Tuning a nanobody against a Tannerella DUF4252 protein

The nanobody in this tutorial covers a stretch of β-sheet on a DUF4252 domain-containing protein from Tannerella. Valine, isoleucine and methionine side chains make the middle of this surface hydrophobic, while aspartates, serines and other polar residues line its edges.

Target sequence, possibly one domain of the protein: MKTKYLLFILCIVYSGWASAQRHSLFDKYADQDDVTVINISKAMFKMMGGSFKKSSNAKIDKVDITGIVDKIDNLTILTSDKSGLKEKMYADFSAMIAKDRNYEELMRIKDGKSRVTFNIKKRGALINELIMLVNDENDFVIIQIAGSFTLKDVQNITSHVQ

Starting binder sequence: QVQLVESGGGLVQPGGSLRLSCVASGFTKISQFFGGYGWFRQAPGKEREGLSRIVNLLVEFTSYSDSVKGRFTISRDNAKNTVYLQMNSLKPEDTAVYYCARLSLASIVDNRPLYWGQGTQVTVSS

This is the structural model for those sequences.
């Protein structure tokens, strides 16, 4: 079976890494063959927000982002399950966060060998970036949410993860 | 260890319905937020084909192959770690062994599974 689902393919193709405002580490890994890149623009979020409000999918999952959809400028996901590469990605992104004093770890979840950290970066009085590092036995996933958020907005997202 | 166990297969007449279940064990709580499952089938002498998938990336996504769209519905119950395939309007060409698979997030685009279940036979015959 080699059929790729058209909706995801179209989103990837049109959204690409053409957003040149990313950290250089994101650009480095987004170009590699064994890294899956998903980029969801503000326009796509507006469409998902309407459908999201009508759909019960968010209510089925314990995560609810409907309250912040209008404040999201961009969502980027990088992931890999390639041995060697995923470990290097985890190490590089962890080091990037640790070296930049503008990042603050808001939450940490440990579940067996799996770890999630939830990090924020402020720009002035607002939080302009949320970064989740998901390190699982089979995958490394980094999720970046760019926008303009209050601390209350971030607390609402993380309260649903519990 | 990670395990996937399918059930609910059997013999059914054309036009009938079956509901397949896949119970997942050995997965972490994190997999409930950032993982995916797929249903596949393989008829004798044919390649295994992907039918449907359900993926969670902060929101839930589902998708279907053209051969089953409108007839089959994938769903999940996170409290029971169970994935379902509701199969309606079954046809003789749906006769196959049906497999549940765990997908990584890196497999979202190319539908590449990490772990397979043992399979359950579905036979559609008069």
């Amino acid at each position: 079976m080699k059929t790729k689902y058209l909706l995801f393919i179209l989103c990837i193709v049109y959204s690409g890494w053409a957003s040149a405002q990313r950290h250089s580490l994101f650009d480095k890994y987004a170009d590699q063959d064994d890294v899956t890149v998903i980029n969801i623009s503000k326009a796509m979020f507006k469409m998902m927000g309407g459908s999201f409000k009508k759909s019960s999918n968010a209510k089925i999952d314990k995560v609810d982002i409907t309250g912040i959809v209008d404040k999201i400028d961009n969502l980027t996901i990088l992931t890999s399950d390639k041995s060697g590469l995923k470990e290097k990605m985890y190490a590089d992104f962890s080091a990037m966060i640790a070296k930049d004093r503008n990042y603050e770890e808001l939450m940490r979840i440990k579940d067996g060998k799996s770890r999630v950290t939830f990090n924020i970066k402020k720009r002035g009085a607002l939080i302009n970036e949320l970064i989740m590092l998901v390190n699982d036995e089979n995958d490394f996933v980094i999720i970046q949410i760019a926008g303009s958020f209050t601390l209350k907005d971030v607390q609402n997202i993380t309260s649903h993860v519990q | 260890q990670v395990q996937l166990v399918e059930s609910g297969g059997g013999l059914v007449q054309p036009g009938g319905s079956l509901r397949l279940s896949c119970v997942a064990s050995g997965f972490t709580k994190i997999s409930q937020f950032f993982g995916g499952y797929g249903w596949f089938r393989q008829a004798p002498g044919k390649e295994r084909e992907g039918l449907s998938r359900i993926v969670n990336l902060l929101v839930e996504f589902t998708s279907y192959s053209d051969s089953v769209k409108g007839r089959f519905t994938i769903s999940r119950d996170n409290a029971k770690n169970t994935v379902y395939l509701q199969m309606n309007s079954l046809k003789p060409e749906d006769t196959a062994v049906y497999y549940c698979a765990r997908l990584s997030l890196a497999s979202i685009v190319d539908n590449r599974p990490l772990y397979w279940g043992q399979g359950t036979q579905v036979t559609v015959s008069s």

All structures and effects on binding here are a prediction model's educated guesses, not measurements. Each round edits the reference, meaning the best design so far, and is judged against it. Residues are numbered sequentially along each chain, without an antibody numbering scheme.

Round 1 tries Lys29→His + Arg53→Leu. In the binder's CDR1, Lys29 rests against target Asp111 and hydrogen-bonds to it through the backbone, while Arg53 in CDR2 grazes target Phe8. If these edits are made, the binder is predicted to bind worse, so the reference stays. The variant cannot be placed reliably on the target. Removing two positive charges may be costly near an acidic surface, but neither edit can be blamed alone.

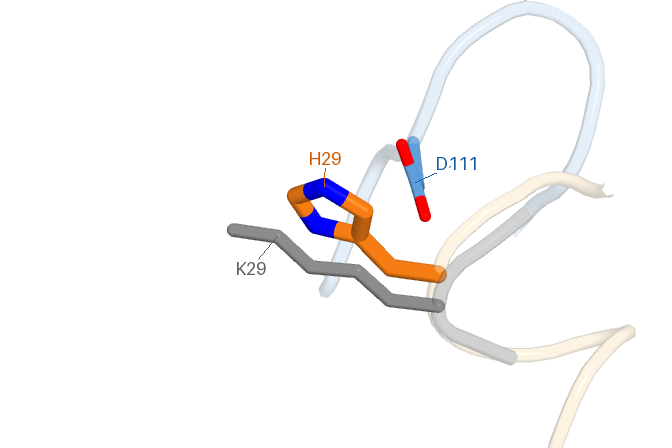
Lys29→His beside target Asp111, with the variant laid onto the reference pose, the old side chain gray, the new one orange and target residues blue. Throughout, dashed lines are the polar contacts of just the one model drawn; a bond that most other predictions lack is treated as absent in the text.

Round 2 tries Asn111→Gly in the binder's CDR3, where the asparagine has no lasting contact with the target. Predicted binding improves, and the variant becomes the reference. Glycine finds no partner either, but the pose shifts: binder Thr28 gains a hydrogen bond to target Ser114, and binder Phe33 leaves target Val63. The benefit is presumably indirect, perhaps through the shape of the loop in this particular design.

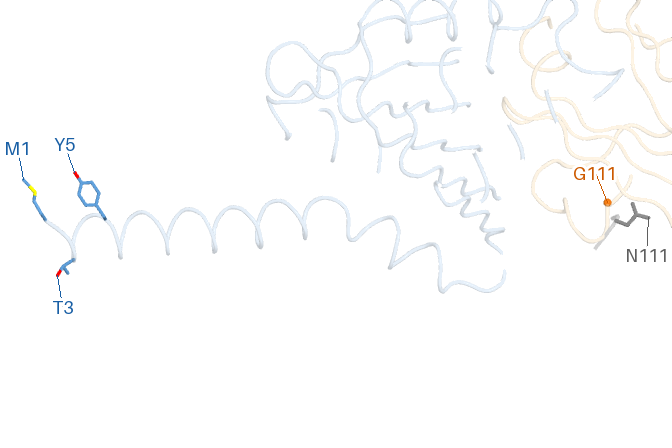
Asn111→Gly, with target Met1, Thr3 and Tyr5.

Round 3 tries Ser31→Met + Val109→Tyr. Ser31 in CDR1 brushes target Asp136, and Val109 in CDR3 has no regular partner. With this pair, the modelled binder appears to bind more tightly, and both edits carry forward. Met31 only skims target Ser114, as Tyr109 does target Thr3 and Leu7. In a shifted pose, binder Lys29 bonds to the backbone of target Gln162 and binder Phe61 meets target Ile38, while binder Val59 leaves target Phe52. The repositioning may matter more than either new side chain's own contacts.

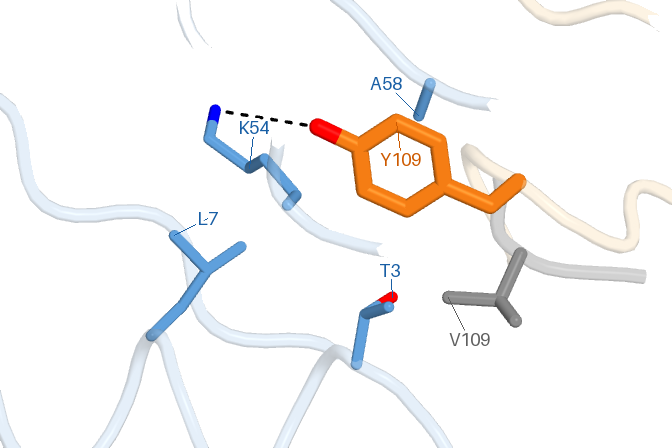
Val109→Tyr, with the old binder laid onto the new pose, near target Thr3, Leu7, Lys54 and Ala58.

Round 4 tries Ile30→Tyr + Tyr109→Ile. Ile30 in CDR1 lies along the target strand bearing Ser114, Arg115 and Val116, while Tyr109 just reaches target Thr3 and Leu7. The prediction for the pair: far worse, so both are dropped. The binder adopts a different pose, with Tyr30 on target Val116, Val134 and Asp136, and Ile109 on target Ile40. A tyrosine may be too bulky for the space isoleucine fills, although the two effects cannot be separated.

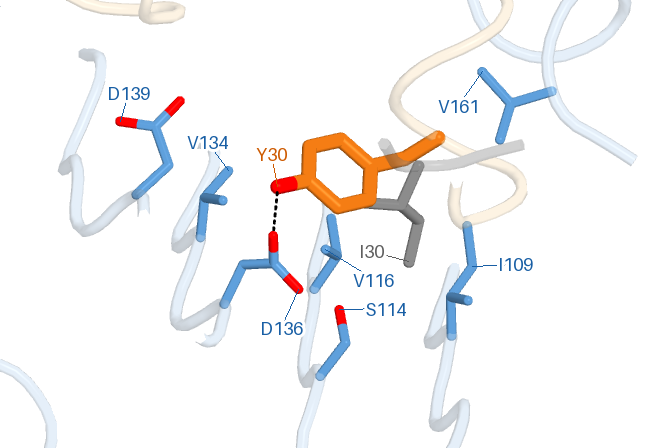
Ile30→Tyr among target residues including Ser114, Val116, Val134 and Asp136.

Round 5 tries Asn56→Lys in CDR2, where the asparagine lightly touches target Asp64. If this edit is made, the binder is expected to bind worse, and the reference stands. Lys56 forms a salt bridge with target Asp61, but the pose shifts: binder Val59 regains target Phe52 and binder Ile30 loses target Arg115. A new charge pair must pay for shedding water, and this one may not offset the disturbance elsewhere.

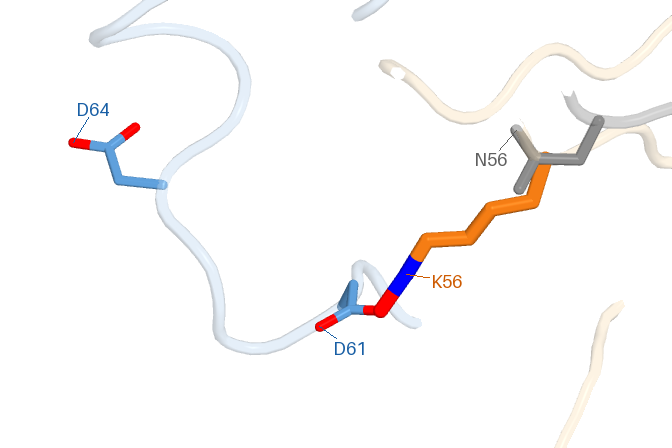
Asn56→Lys, with target Asp61 and Asp64.

Round 6 tries Ala106→Thr in CDR3. The alanine nestles against target Thr79, Ser80 and Asp81, and its backbone hydrogen-bonds to target Thr36, Thr79 and Asp139. Computed binding weakens relative to the reference, and the edit is set aside. Threonine keeps the packing but loses those bonds as the pose shifts. Its branch next to the backbone probably crowds this polar site.

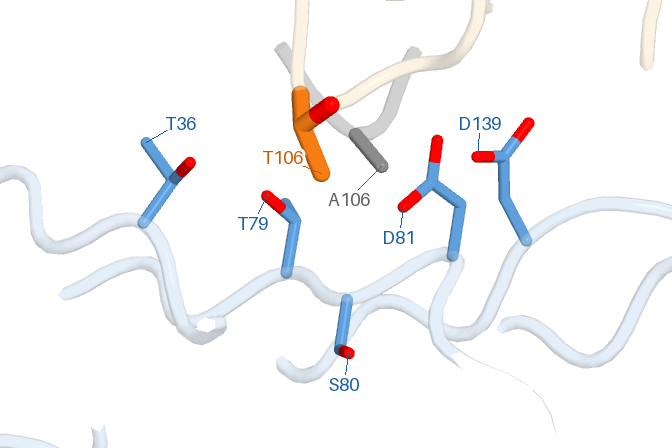
Ala106→Thr, with target Thr36, Thr79, Ser80, Asp81 and Asp139.

Round 7 tries Leu58→Tyr in CDR2, where the leucine sits on target Ile65 and Ile143. With this edit, the modelled binder appears to bind about as tightly, so leucine stays. Tyrosine keeps both partners, adds target Met132 and Ile157, and forms hydrogen bonds with the backbones of target Asp64 and Ile157. Meanwhile binder Ile30 loses target Ser114 and Arg115. Gains in one loop seem to cancel against losses in another.

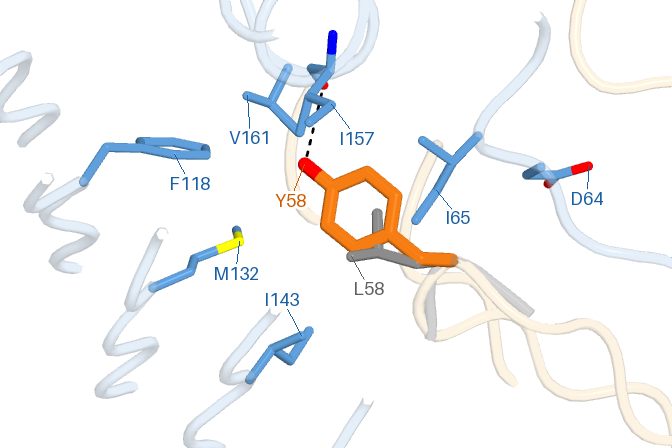
Leu58→Tyr among target residues including Asp64, Ile65, Met132, Ile143 and Ile157.

Round 8 tries Ala106→Ser, returning to the alanine tucked against target Thr79, Ser80 and Asp81. The predicted call is better, and Ser106 joins the reference. Serine keeps the packing and the backbone bond to target Thr36. It also hydrogen-bonds to target Thr79 and Asp139 and to the backbones of target Ser80 and Asp81. Set beside threonine, this suggests that the site welcomes a hydroxyl but has little room for an extra methyl group.

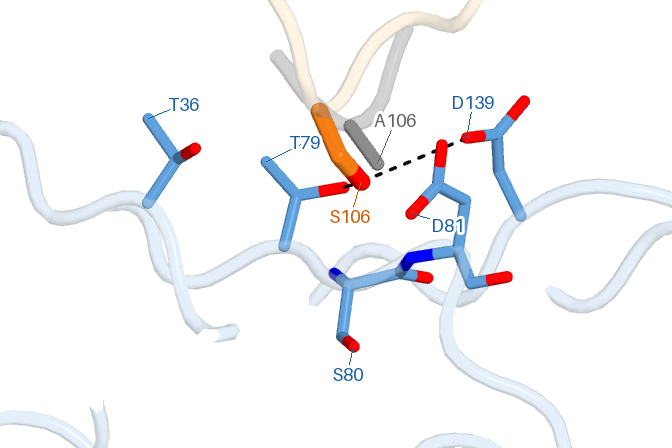
Ala106→Ser, with target Thr36, Thr79, Ser80, Asp81 and Asp139.

Round 9 tries Phe33→Gln in CDR1. The ring leans on His160 and Val161 in the target's C-terminal helix. If this edit is made, the binder is predicted to bind far worse, so phenylalanine remains. Glutamine holds on to Val161 alone. Despite gains in the other loops, binder Thr28 loses its packing with target Ser114 and binder Phe34 leaves target Ile143. The ring probably both covers the helix and braces its CDR1 neighbours.

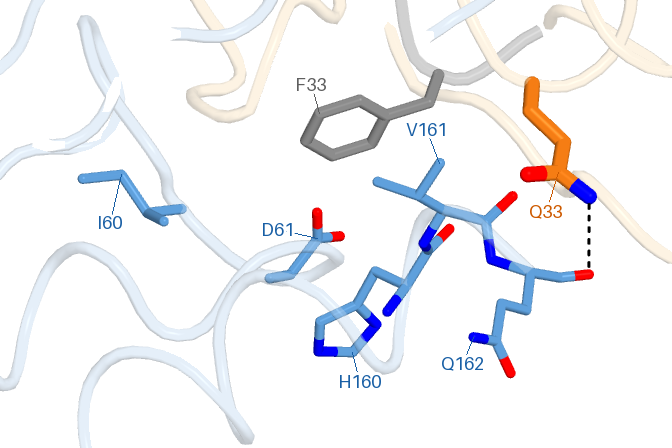
Phe33→Gln, with target Ile60, Asp61, His160, Val161 and Gln162.

Round 10 tries Phe33→Asn, replacing the same ring on target His160 and Val161 with a shorter amide. Predicted binding is weakened, and the reference is unchanged. Asparagine hydrogen-bonds to the backbone of target His160 but gives up the ring's packing. That bond might explain why it fares less badly than glutamine, yet neither amide seems to replace a broad nonpolar face.

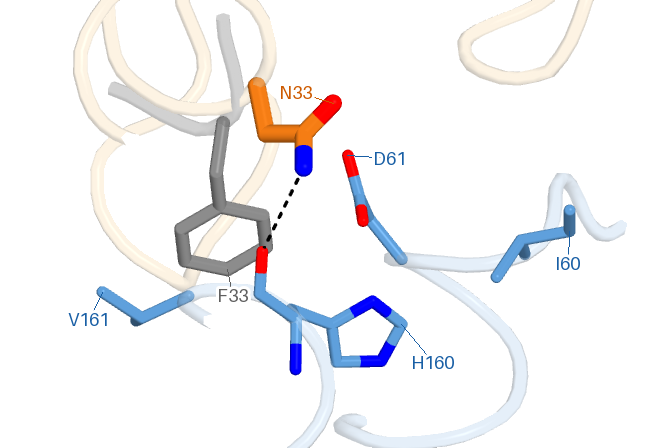
Phe33→Asn, with target Ile60, Asp61, His160 and Val161.

Round 11 tries Lys29→Arg + Met31→His. Lys29 touches target Gln162 and bonds to its backbone, and Met31 now rests on target Asp136. With these edits, the modelled binder appears to bind less tightly, and neither is kept. Arg29 retains the Gln162 contacts and makes a backbone bond to target Asp111, while His31 bonds to Asp136. However, binder Thr28 loses target Ser114 and binder Ile30 loses target Arg115. Loosening the hold on that strand may outweigh the new bonds.

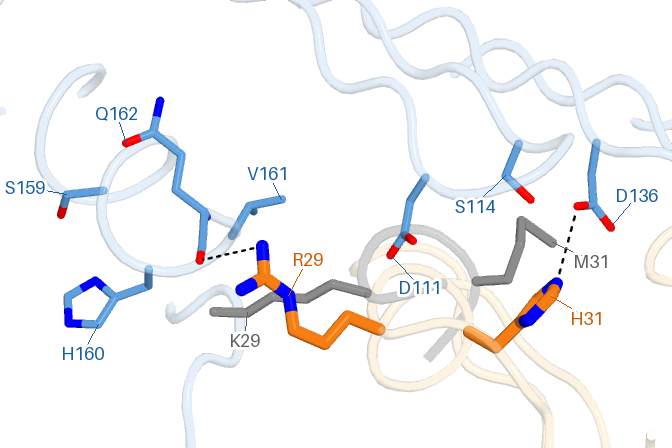
Lys29→Arg + Met31→His among target residues including Asp111, Ser114, Asp136 and Gln162.

Round 12 tries Glu60→Asp in CDR2, where the glutamate makes glancing contact with target Ile60. The computed call is worse, so glutamate stays. Aspartate only brushes target Asp61, Lys62 and Val63, and other binder residues actually gain hydrophobic contacts, such as Phe61 with target Ile40. The contacts do not explain this result.

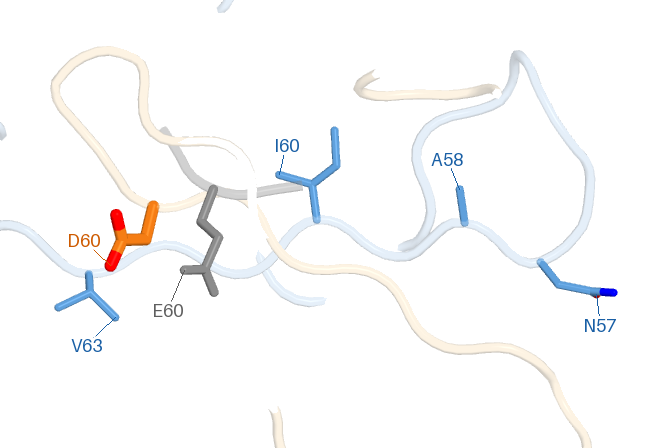
Glu60→Asp, with target Asn57, Ala58, Ile60 and Val63.

Round 13 tries Gly35→Ala at a CDR1 position with no persistent target contact. If this edit is made, the binder is expected to bind better, and Ala35 is carried forward. Alanine also stays off the target, but binder Val59, Phe61 and Ser104 gain packing with target Phe45, Ile40 and Asp81, respectively. Alanine allows fewer backbone conformations than glycine, so it may steady the binding loops from behind.

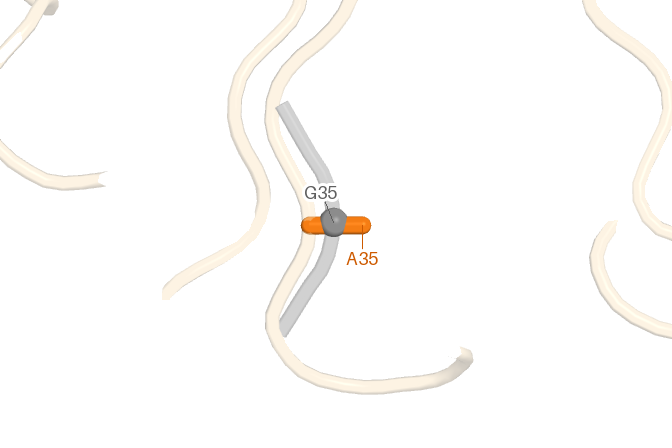
Gly35→Ala, with no target residue near enough to draw.

Round 14 tries Val59→Asn in CDR2, where the valine contacts target Phe45 and Leu75. Predicted binding is greatly weakened, and the edit is discarded. No dependable pose emerges, so there are no new contacts to read. Asparagine is close to valine in size, which suggests that the trouble lies in putting a polar amide against hydrophobic side chains.

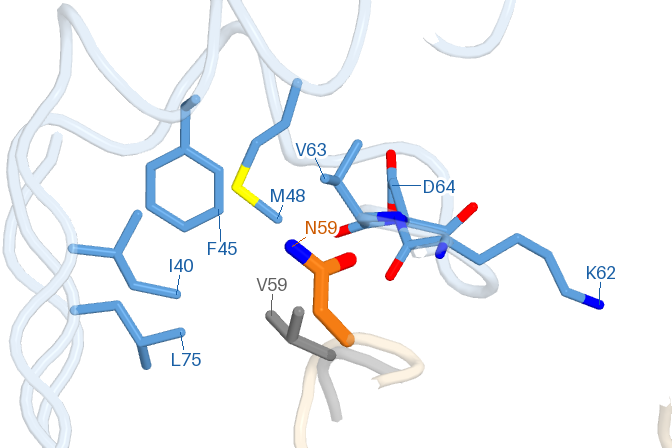
Val59→Asn, with the variant laid onto the reference pose, near target residues including Ile40, Phe45, Met48 and Leu75.

Round 15 tries Phe34→Trp in CDR1. The phenylalanine sits among target Val134, Ile143 and Val161. With this edit, the modelled binder appears to bind far less tightly, and the reference holds. Tryptophan keeps Val134 and Ile143, reaches target Val116 and Met132, and leaves Val161. As the pose shifts, binder Thr28 loses target Ser114 and binder Ile30 loses target Arg115. The larger ring plausibly wedges CDR1 out of place, even though it touches more of the sheet.

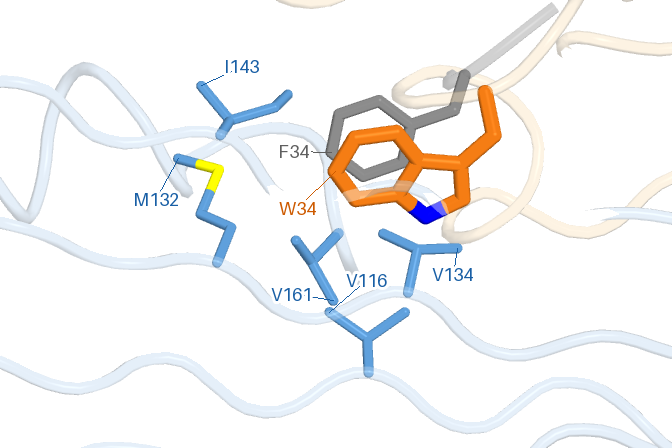
Phe34→Trp, with target Val116, Met132, Val134, Ile143 and Val161.

Round 16 tries Ser106→Arg. In the current reference, the serine hydrogen-bonds with target Thr36, Thr79, Ser80 and Asp81. The prediction: far worse, so serine is retained. Arginine makes backbone bonds in the site and stretches out to a salt bridge with target Asp34, but the bonds to Ser80 and Asp81 vanish. Binder Glu60 ends up near the like-charged target Asp61, and CDR1 loses target Ser114 and Arg115. As with threonine, the likely problem is excess size.

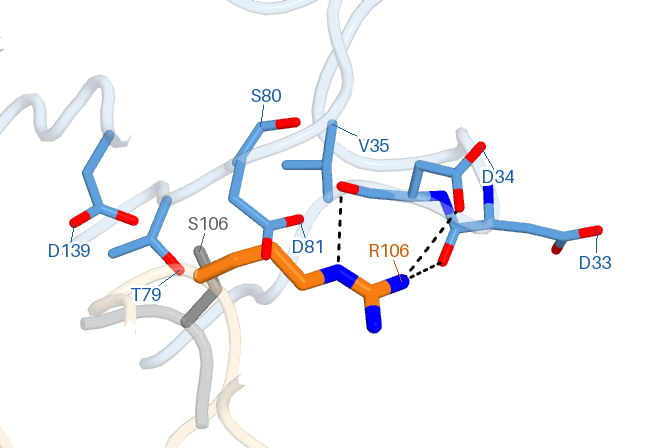
Ser106→Arg among target residues including Asp33, Asp34, Thr79, Asp81 and Asp139.

Round 17 tries Gly111→Asn, reversing the edit of round 2 at a CDR3 position that still lacks a stable target contact. If this edit is made, the binder is predicted to bind better, and the variant becomes the reference. Asparagine again has no partner. Binder Ile108 gains target Thr36 and binder Tyr115 bonds to target Asn138, while binder Lys29, Val59 and Phe61 give up contacts. Since each direction of the swap is favored in its turn, the preference probably depends on the edits accepted in between.

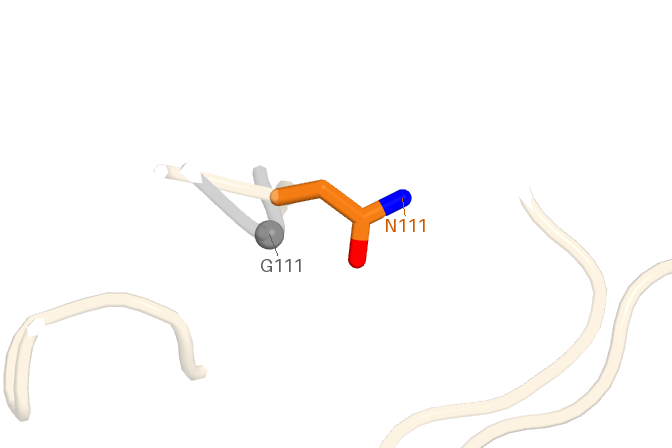
Gly111→Asn, with no target residue near enough to draw.

The best design overall is this reference, which differs from the start by Ser31→Met + Gly35→Ala + Ala106→Ser + Val109→Tyr. It is predicted to bind far better than the start, and its interface is modelled with confidence.

Final binder sequence: QVQLVESGGGLVQPGGSLRLSCVASGFTKIMQFFAGYGWFRQAPGKEREGLSRIVNLLVEFTSYSDSVKGRFTISRDNAKNTVYLQMNSLKPEDTAVYYCARLSLSSIYDNRPLYWGQGTQVTVSS

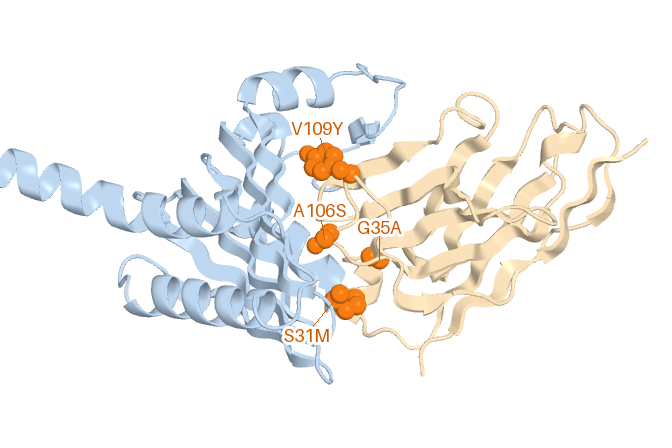
The whole final complex, with the target pale blue, the binder pale orange and side chains that differ from the start as orange spheres.

Against this target, the predictions favor well-fitted hydrophobic side chains over the sheet and its neighbouring helix. In CDR1, that means Ile30 on target Ile109 and Val116, Phe33 on target His160 and Val161, and Phe34 on target Val134. In CDR2, Leu57, Leu58, Val59 and Phe61 cover a spread of target isoleucines, with tyrosine tolerated at position 58. At the polar edge, they favor a small, unbranched serine at binder position 106, bonded to target Thr36 and Thr79, while binder Ser104 and Arg112 engage target Asp81. Away from direct contact, alanine is preferred to glycine at binder position 35, and binder position 111 has no fixed preference. Binder Met31 and Tyr109 are supported only as a pair.

The predictions disfavor polar amides at binder positions 33 and 59, tryptophan at 34, and branched or long side chains at 106. They also give little reward for a new salt bridge or hydrogen bond when it comes with binder Thr28 or Ile30 slipping off target Ser114 and Arg115.